# Nanobody replacements against an archaeal DUF1844 protein

The target is a DUF1844 domain-containing protein from a Candidatus Bathyarchaeota archaeon.

Target sequence: MSDEFQQIDLLDLEIEEIFRFFIGLTSNKALQYLGISLKEGETVEKDLVRSRLAIDITDYLVKKMDPYLEDEEETHLKQMVSNLQFTYFRESN

Starting nanobody, numbered sequentially along the chain: QVQLVESGGGLVQAGDSLRLSCAASGRTFGLFQMGWFRQAPGKERERVASIFVWGRRTDYADSVKGRFTISRDNAKRTLYLQMNTLKPEDTAVYYCAALDFGLNQYWGQGTQVTVSS

All structures and binding effects here are a model's best estimates, not measurements.

## Trial 1: W54Y

The nanobody carrying W54Y was predicted to underperform the baseline (the best design so far, here the starting one). Trp54 in CDR2 had covered the target's helical residues Ile23, Gly24, Leu77 and Met80. Tyrosine kept only Leu77 and picked up Arg20, while the binder's Phe29 lost its backbone hydrogen bond to target Asn28. The smaller, more polar ring probably covered this greasy patch less well.

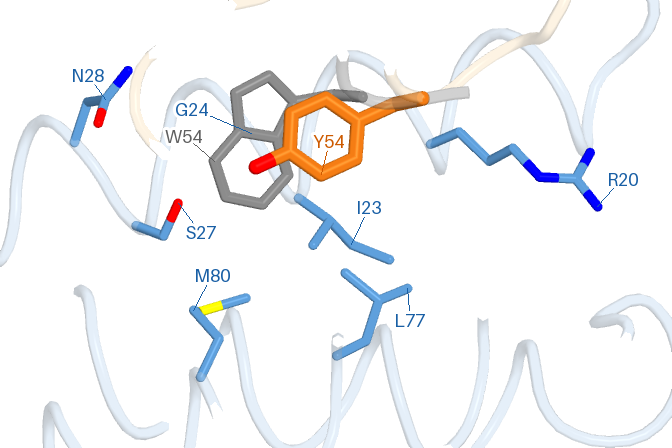
W54Y near target Arg20, Ile23, Gly24, Leu77 and Met80, with the old side chain gray, the new one orange and target residues blue. Throughout, dashed lines are the polar contacts of just the one model drawn; the description keeps to bonds found in a majority of the models.

## Trial 2: Q33F

Applied to this binder, Q33F was predicted to be very detrimental. Gln33 in CDR1 had rested against Phe5, in the target's N-terminal loop. Pairing aromatic rings might sound attractive, but the variant could not be placed reliably on the target. Crowding or the loss of the polar amide may have been responsible.

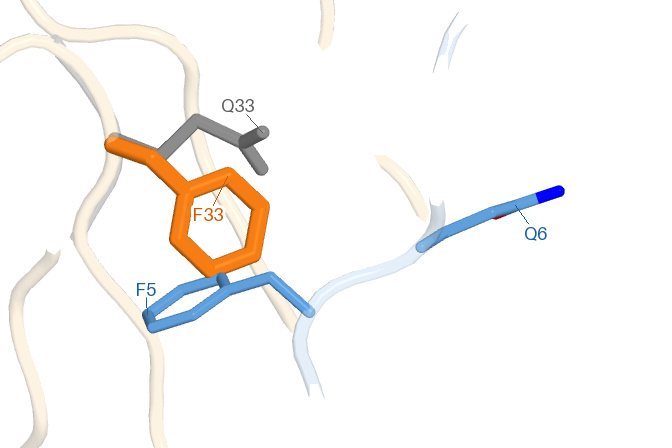
Q33F overlaid on the earlier pose, beside target Phe5 and Gln6.

## Trial 3: F32M+F52V+L99F

F32M+F52V+L99F came out far worse than the baseline in the prediction. Phe32 in CDR1 had contacted target Phe21, Phe52 in CDR2 had met Ile8, and Leu99 in CDR3 had met Phe5. All stayed hydrophobic but changed shape, and no convincing complex formed in the model. No single replacement could be blamed.

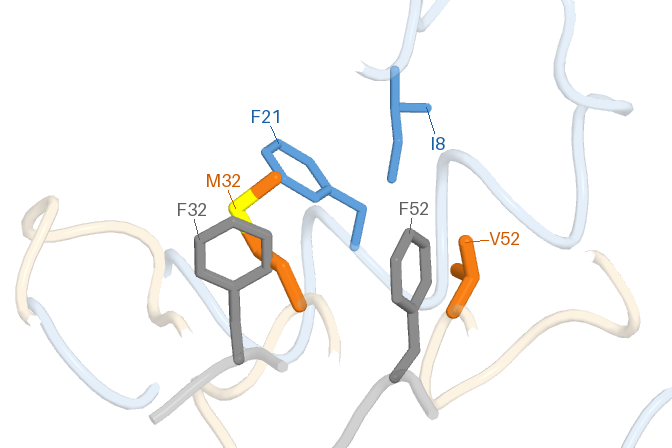
F32M and F52V with target Ile8 and Phe21.

## Trial 4: Q33A

Relative to the baseline, Q33A made a much poorer predicted binder. Trimming the side chain that lay against target Phe5 left the binding mode uncertain. Since both a larger and a smaller nonpolar residue had failed, position 33 seemed to need glutamine's particular reach or polarity.

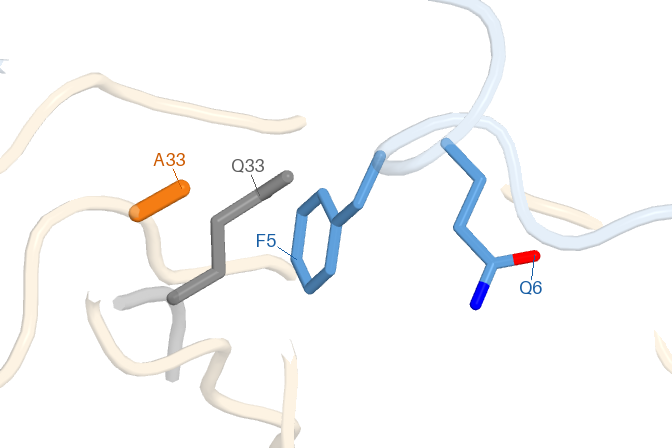
Q33A beside target Phe5 and Gln6.

## Trial 5: G30T+F101I+N104L

With G30T+F101I+N104L, the nanobody was expected to bind less well than the baseline. In CDR3, Ile101 retained Phe101's contacts with target Phe21, Gly24 and Leu25 but dropped Asn28. Leu104 reached target Leu38 and Lys39, where asparagine had only grazed Glu40, and Thr30 in CDR1 remained peripheral.

The pose moved: the binder's Arg27 traded its hydrogen bond to the target's Ser37 backbone for one to Asn28, and Phe29 lost its own bond to Asn28. The new contacts apparently did not compensate.

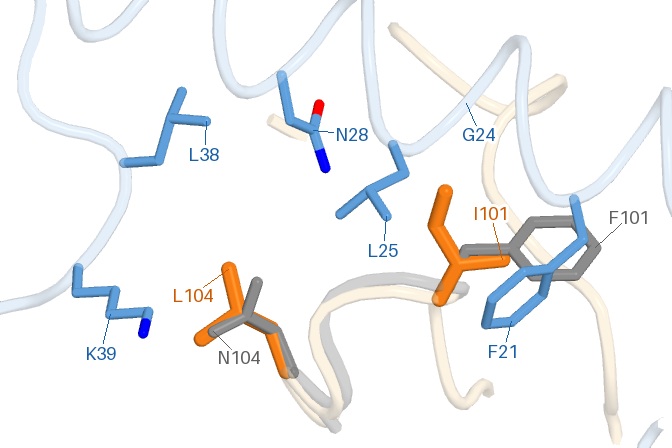
F101I and N104L near target Phe21, Gly24, Leu25, Asn28, Leu38 and Lys39, with the old binder overlaid on the new pose.

## Trial 6: G55E+R57Y+L99M

G55E+R57Y+L99M was predicted to harm binding severely, and no dependable pose emerged. In CDR2, Gly55 had skimmed target Arg20 and Arg57 had leaned on Leu13, while Leu99 had touched Phe5. Glutamate might have paired with Arg20, but target Glu17 lies on the same helical face, so repulsion was also plausible. The three effects could not be separated.

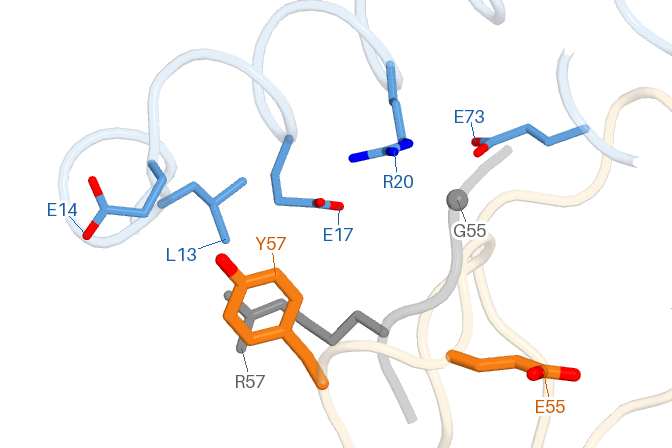
R57Y and G55E among target Leu13, Glu14, Glu17, Arg20 and Glu73.

## Trial 7: G30T+R57D+F101L

Against the baseline, G30T+R57D+F101L had a far worse computed outcome, with no trustworthy placement. Gly30 had only brushed target Asn28. The other replacements reversed a charge beside target Leu13, in an acidic stretch, and removed the ring covering Phe21, Gly24, Leu25 and Asn28. Either could have been costly.

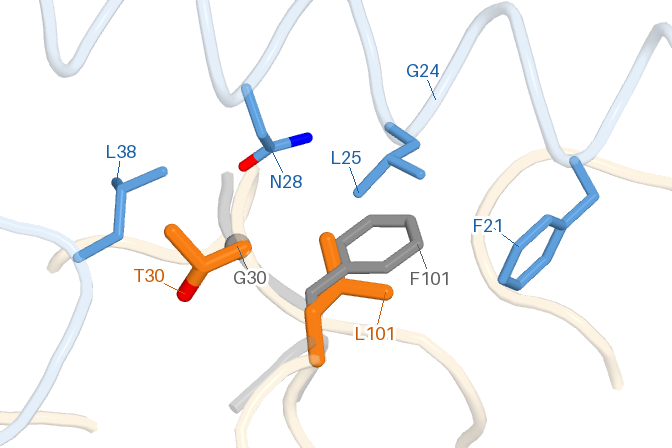
F101L and G30T overlaid on the earlier pose, near target Phe21, Gly24, Leu25, Asn28 and Leu38.

## Trial 8: R27M+L99W+F101G

R27M+L99W+F101G made the nanobody a poorer predicted binder than the baseline. Met27 in CDR1 lost arginine's hydrogen bond to the target's Ser37 backbone and its contact with Leu38. Gly101 merely grazed target Leu25, although Trp99 kept Phe5 and extended to Phe21, perhaps partly replacing the missing ring. The binder shifted, and its Phe29 let go of target Asn28, Leu31 and Leu38.

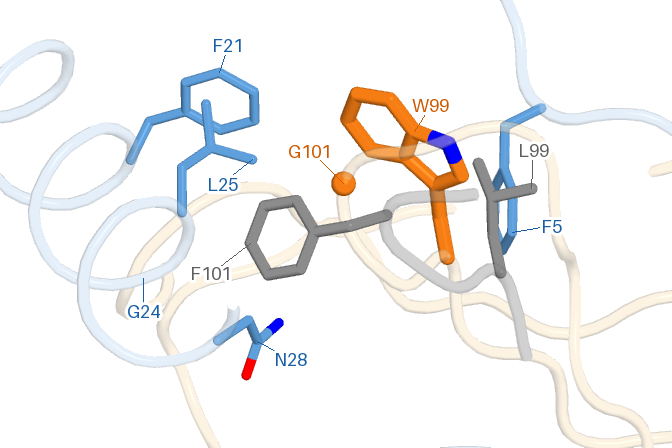
F101G and L99W with target Phe5, Phe21, Gly24, Leu25 and Asn28.

## Trial 9: G102A

The nanobody carrying G102A was predicted to outperform the baseline. Like glycine, alanine at this CDR3 position made only glancing contact with target Lys39, so its own contacts did not explain the gain. Elsewhere, the binder's Phe29 left target Leu38 and settled against Ser27, Asn28 and Met80. Alanine restricts backbone freedom and may have steadied the loop. G102A was carried forward into the baseline.

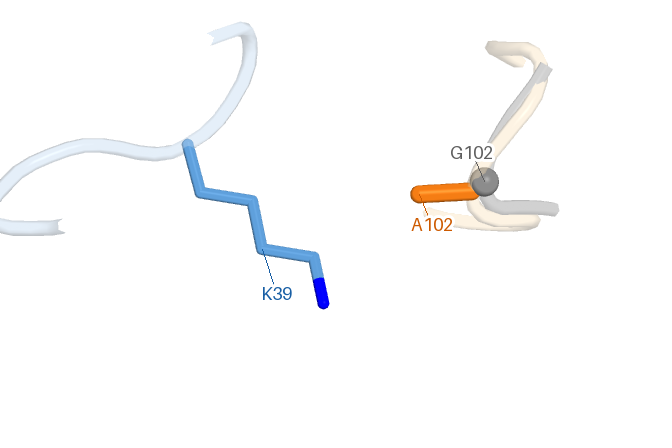
G102A beside target Lys39.

## Trial 10: W54S+R57N+F101N

Applied to the new baseline, W54S+R57N+F101N was predicted to be highly detrimental. Trp54 had covered target Ile23 and Gly24, Arg57 had met Ile8 and Leu13, and Phe101 had spanned Gly24, Leu25 and Asn28. With short polar side chains at all three, the model found no credible arrangement, probably because so much nonpolar surface disappeared at once.

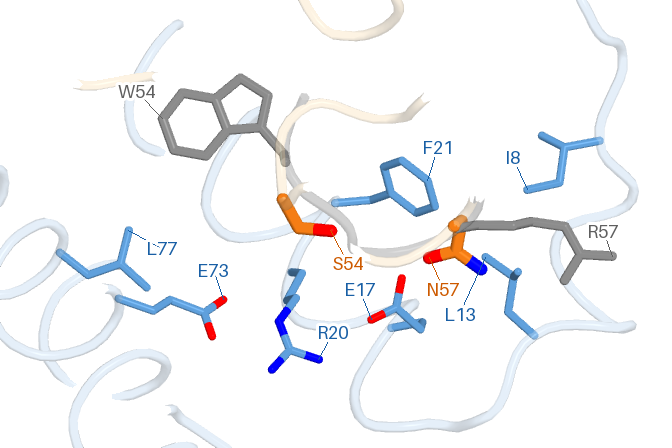
W54S and R57N overlaid on the earlier pose, near target Ile8, Leu13, Glu17, Arg20, Phe21, Glu73 and Leu77.

## Trial 11: F101H

F101H compared very poorly with the baseline in the prediction. Histidine kept target Gly24 and Leu25, lost Asn28, and both touched Phe21 and hydrogen-bonded to its backbone. The binder's Arg27 also lost its bond to target Ser37. Burying a polar ring against this largely nonpolar helix face likely cost more than the new hydrogen bond returned.

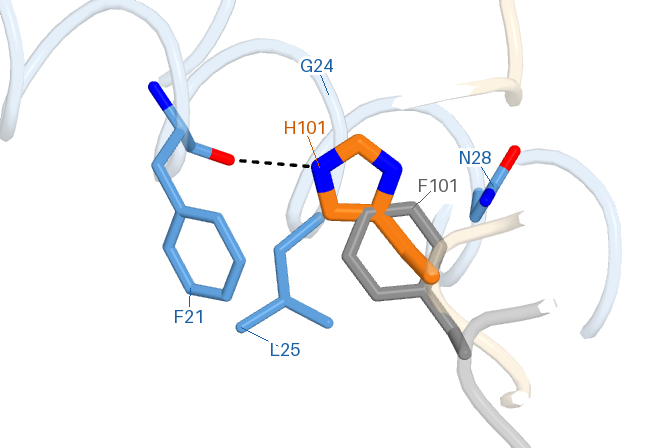
F101H with target Phe21, Gly24, Leu25 and Asn28.

## Trial 12: F29N+R56F+R57G

Relative to the baseline, F29N+R56F+R57G gave a weaker predicted binder. Asn29 in CDR1 made a backbone hydrogen bond to target Asn28 but lacked phenylalanine's packing against Ser27, Asn28, Leu31 and Met80. Gly57 gave up target Ile8 and Leu13.

Arg56 in CDR2 had formed salt bridges with target Glu70 and Glu73, despite sitting near the like-charged Arg20. Phe56 exchanged these for packing against Leu13, Glu17 and Phe21, keeping the backbone bond to Glu17. Any of these losses could have contributed.

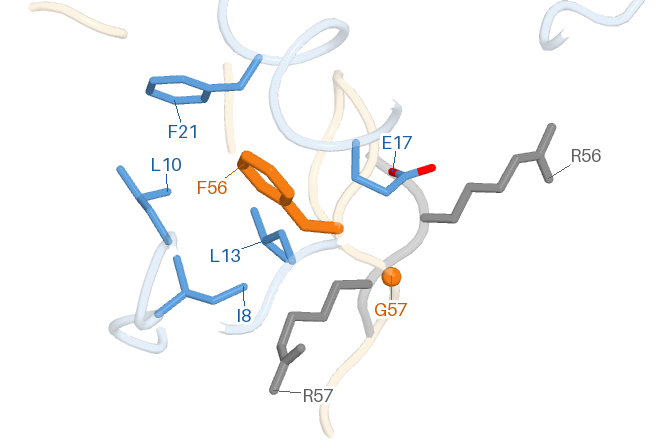
R56F and R57G near target Ile8, Leu10, Leu13, Glu17 and Phe21, with the old binder overlaid on the new pose.

## Trial 13: A102E

With A102E, the nanobody was expected to fall far short of the baseline. Ala102 had sat just within reach of target Lys39, so a salt bridge looked possible, yet the variant had no well-defined pose. The contacts offered no explanation, though a long, charged side chain may simply not have fitted.

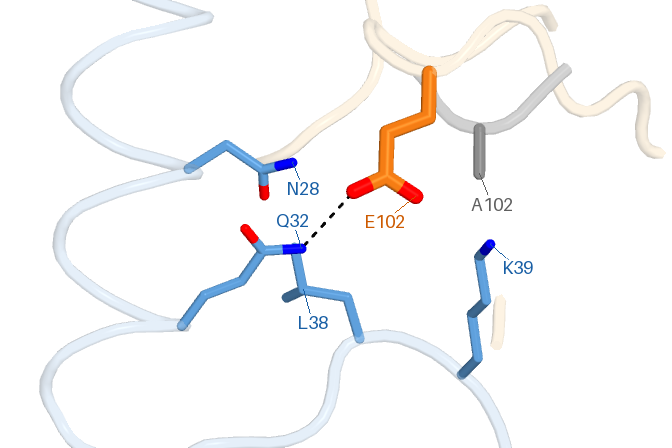
A102E with target Asn28, Gln32, Leu38 and Lys39.

## Trial 14: A97G+L99F+F101R

A97G+L99F+F101R was predicted to be very damaging, leaving the complex unresolved. Ala97 and Leu99 in CDR3 had both contacted target Phe5. The replacements reshaped that site and put a charge where Phe101 had covered Gly24, Leu25 and Asn28. Arginine was a plausible culprit given the histidine result, but it was not tested alone.

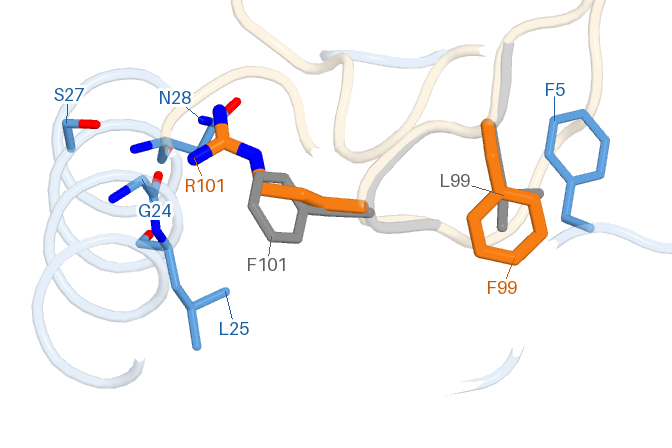
F101R and L99F overlaid on the earlier pose, near target Phe5, Gly24, Leu25, Ser27 and Asn28.

## Trial 15: G55K

G55K came out far below the baseline in predicted binding and could not be docked with any certainty. Gly55 had lightly touched target Glu17 and Arg20. As with the earlier glutamate, a charge here would have faced both an attractive and a repulsive neighbor, and may have been hard to bury.

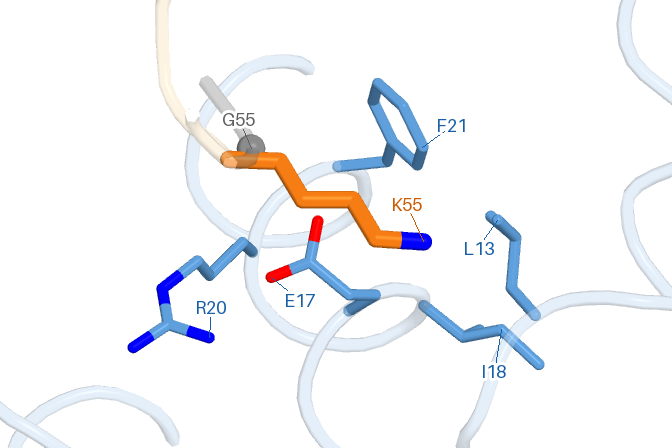
G55K overlaid on the earlier pose, near target Leu13, Glu17, Ile18, Arg20 and Phe21.

## Trial 16: R57G

Relative to the baseline, R57G made a roughly equivalent predicted binder and was not kept. Glycine lost arginine's contacts with target Ile8 and Leu13 and only brushed Glu17, while the binder's Phe32 picked up Ile8. Arg57 therefore looked dispensable here, suggesting that the decline in trial 12 involved F29N, R56F or both.

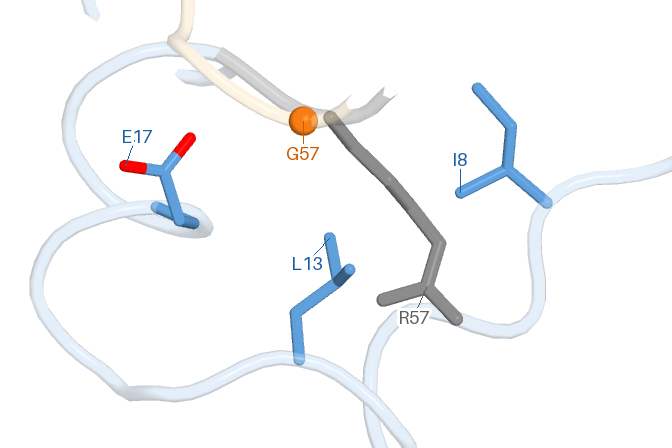
R57G with target Ile8, Leu13 and Glu17.

## Trial 17: G30S+G55I+L103G

The nanobody carrying G30S+G55I+L103G was predicted to outperform the baseline by a wide margin. Ile55 nestled against target Leu13, Glu17 and Phe21, where glycine had offered almost nothing. Ser30 still only grazed target Asn28 and Leu38, and CDR3 position 103 had no persistent contact before or after. The binder's Arg57 gained a hydrogen bond to the target's Asp12 backbone, and framework Arg47 gained contact with Phe5.

An uncharged side chain filling a mostly hydrophobic space was the likeliest explanation, although G55I was never isolated. All three replacements joined the baseline.

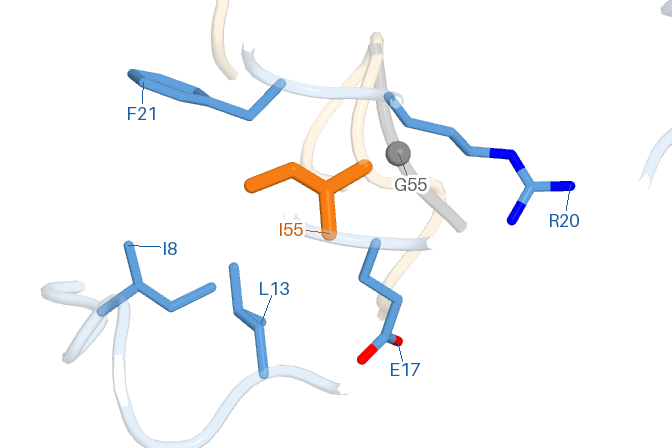
G55I among target Ile8, Leu13, Glu17, Arg20 and Phe21.

## Trial 18: F29V

Applied to this baseline, F29V was predicted to be about neutral and was not adopted. Valine lost the packing against target Ser27, Asn28, Leu31 and Met80 but preserved the backbone hydrogen bond to Asn28, and the binder's Trp54 took up contact with Met80. The large ring at position 29 thus seemed optional.

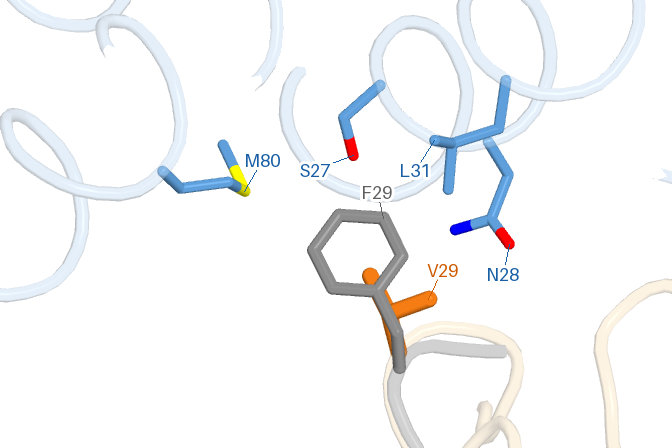
F29V with target Ser27, Asn28, Leu31 and Met80.

## Trial 19: F101P

Set against the baseline, F101P had a far worse computed outcome. Phe101 had covered target Phe21, Gly24, Leu25 and Asn28, whereas proline only skimmed Asn28. The binder's Trp54 gained contact with Phe21 and Leu25, but Phe29 lost its bond to Asn28. Proline probably left the helix poorly covered and may also have distorted CDR3.

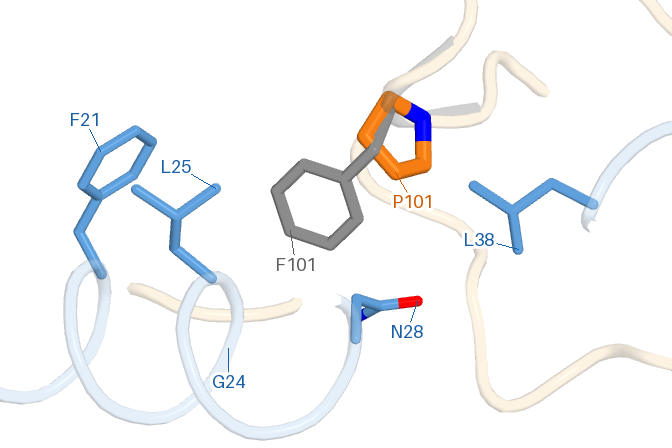
F101P with target Phe21, Gly24, Leu25, Asn28 and Leu38.

## The best design and what the target wants

The best design carried G30S+G55I+G102A+L103G. It was predicted to bind far better than the starting nanobody, with a confidently modelled interface.

Final sequence: QVQLVESGGGLVQAGDSLRLSCAASGRTFSLFQMGWFRQAPGKERERVASIFVWIRRTDYADSVKGRFTISRDNAKRTLYLQMNTLKPEDTAVYYCAALDFAGNQYWGQGTQVTVSS

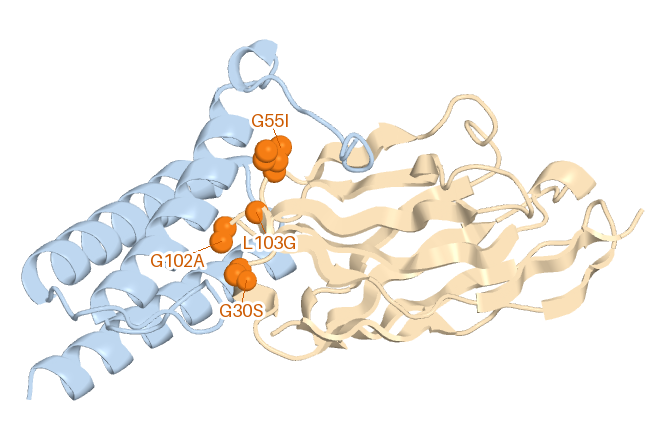
The final complex, with the target pale blue, the binder pale orange and side chains that differ from the start as orange spheres.

The predictions favored hydrophobic coverage of the target helix around Phe21, Gly24 and Leu25. That meant phenylalanine at binder position 101, tryptophan rather than tyrosine at 54, and probably a nonpolar residue such as isoleucine at 55, reaching toward target Leu13.

They also favored preserving the site around target Phe5, formed by the binder's Gln33, Phe37, Arg47, Ala97, Leu99, Gln105 and Trp107. Gln33, which in the final model hydrogen-bonded to the target's Gln6 backbone, tolerated neither replacement tried. Leu99 looked worth keeping too, although it was only changed in combinations.

At the edges, the predictions favored alanine at binder position 102 and were compatible with keeping Arg27's hydrogen bond to target Ser37 and Arg56's salt bridges to Glu70 and Glu73. Positions 29 and 57 each accepted a smaller residue. The changes to avoid were polar residues or proline at 101 and charges at 55 or 102, even where an opposite charge on the target lay nearby.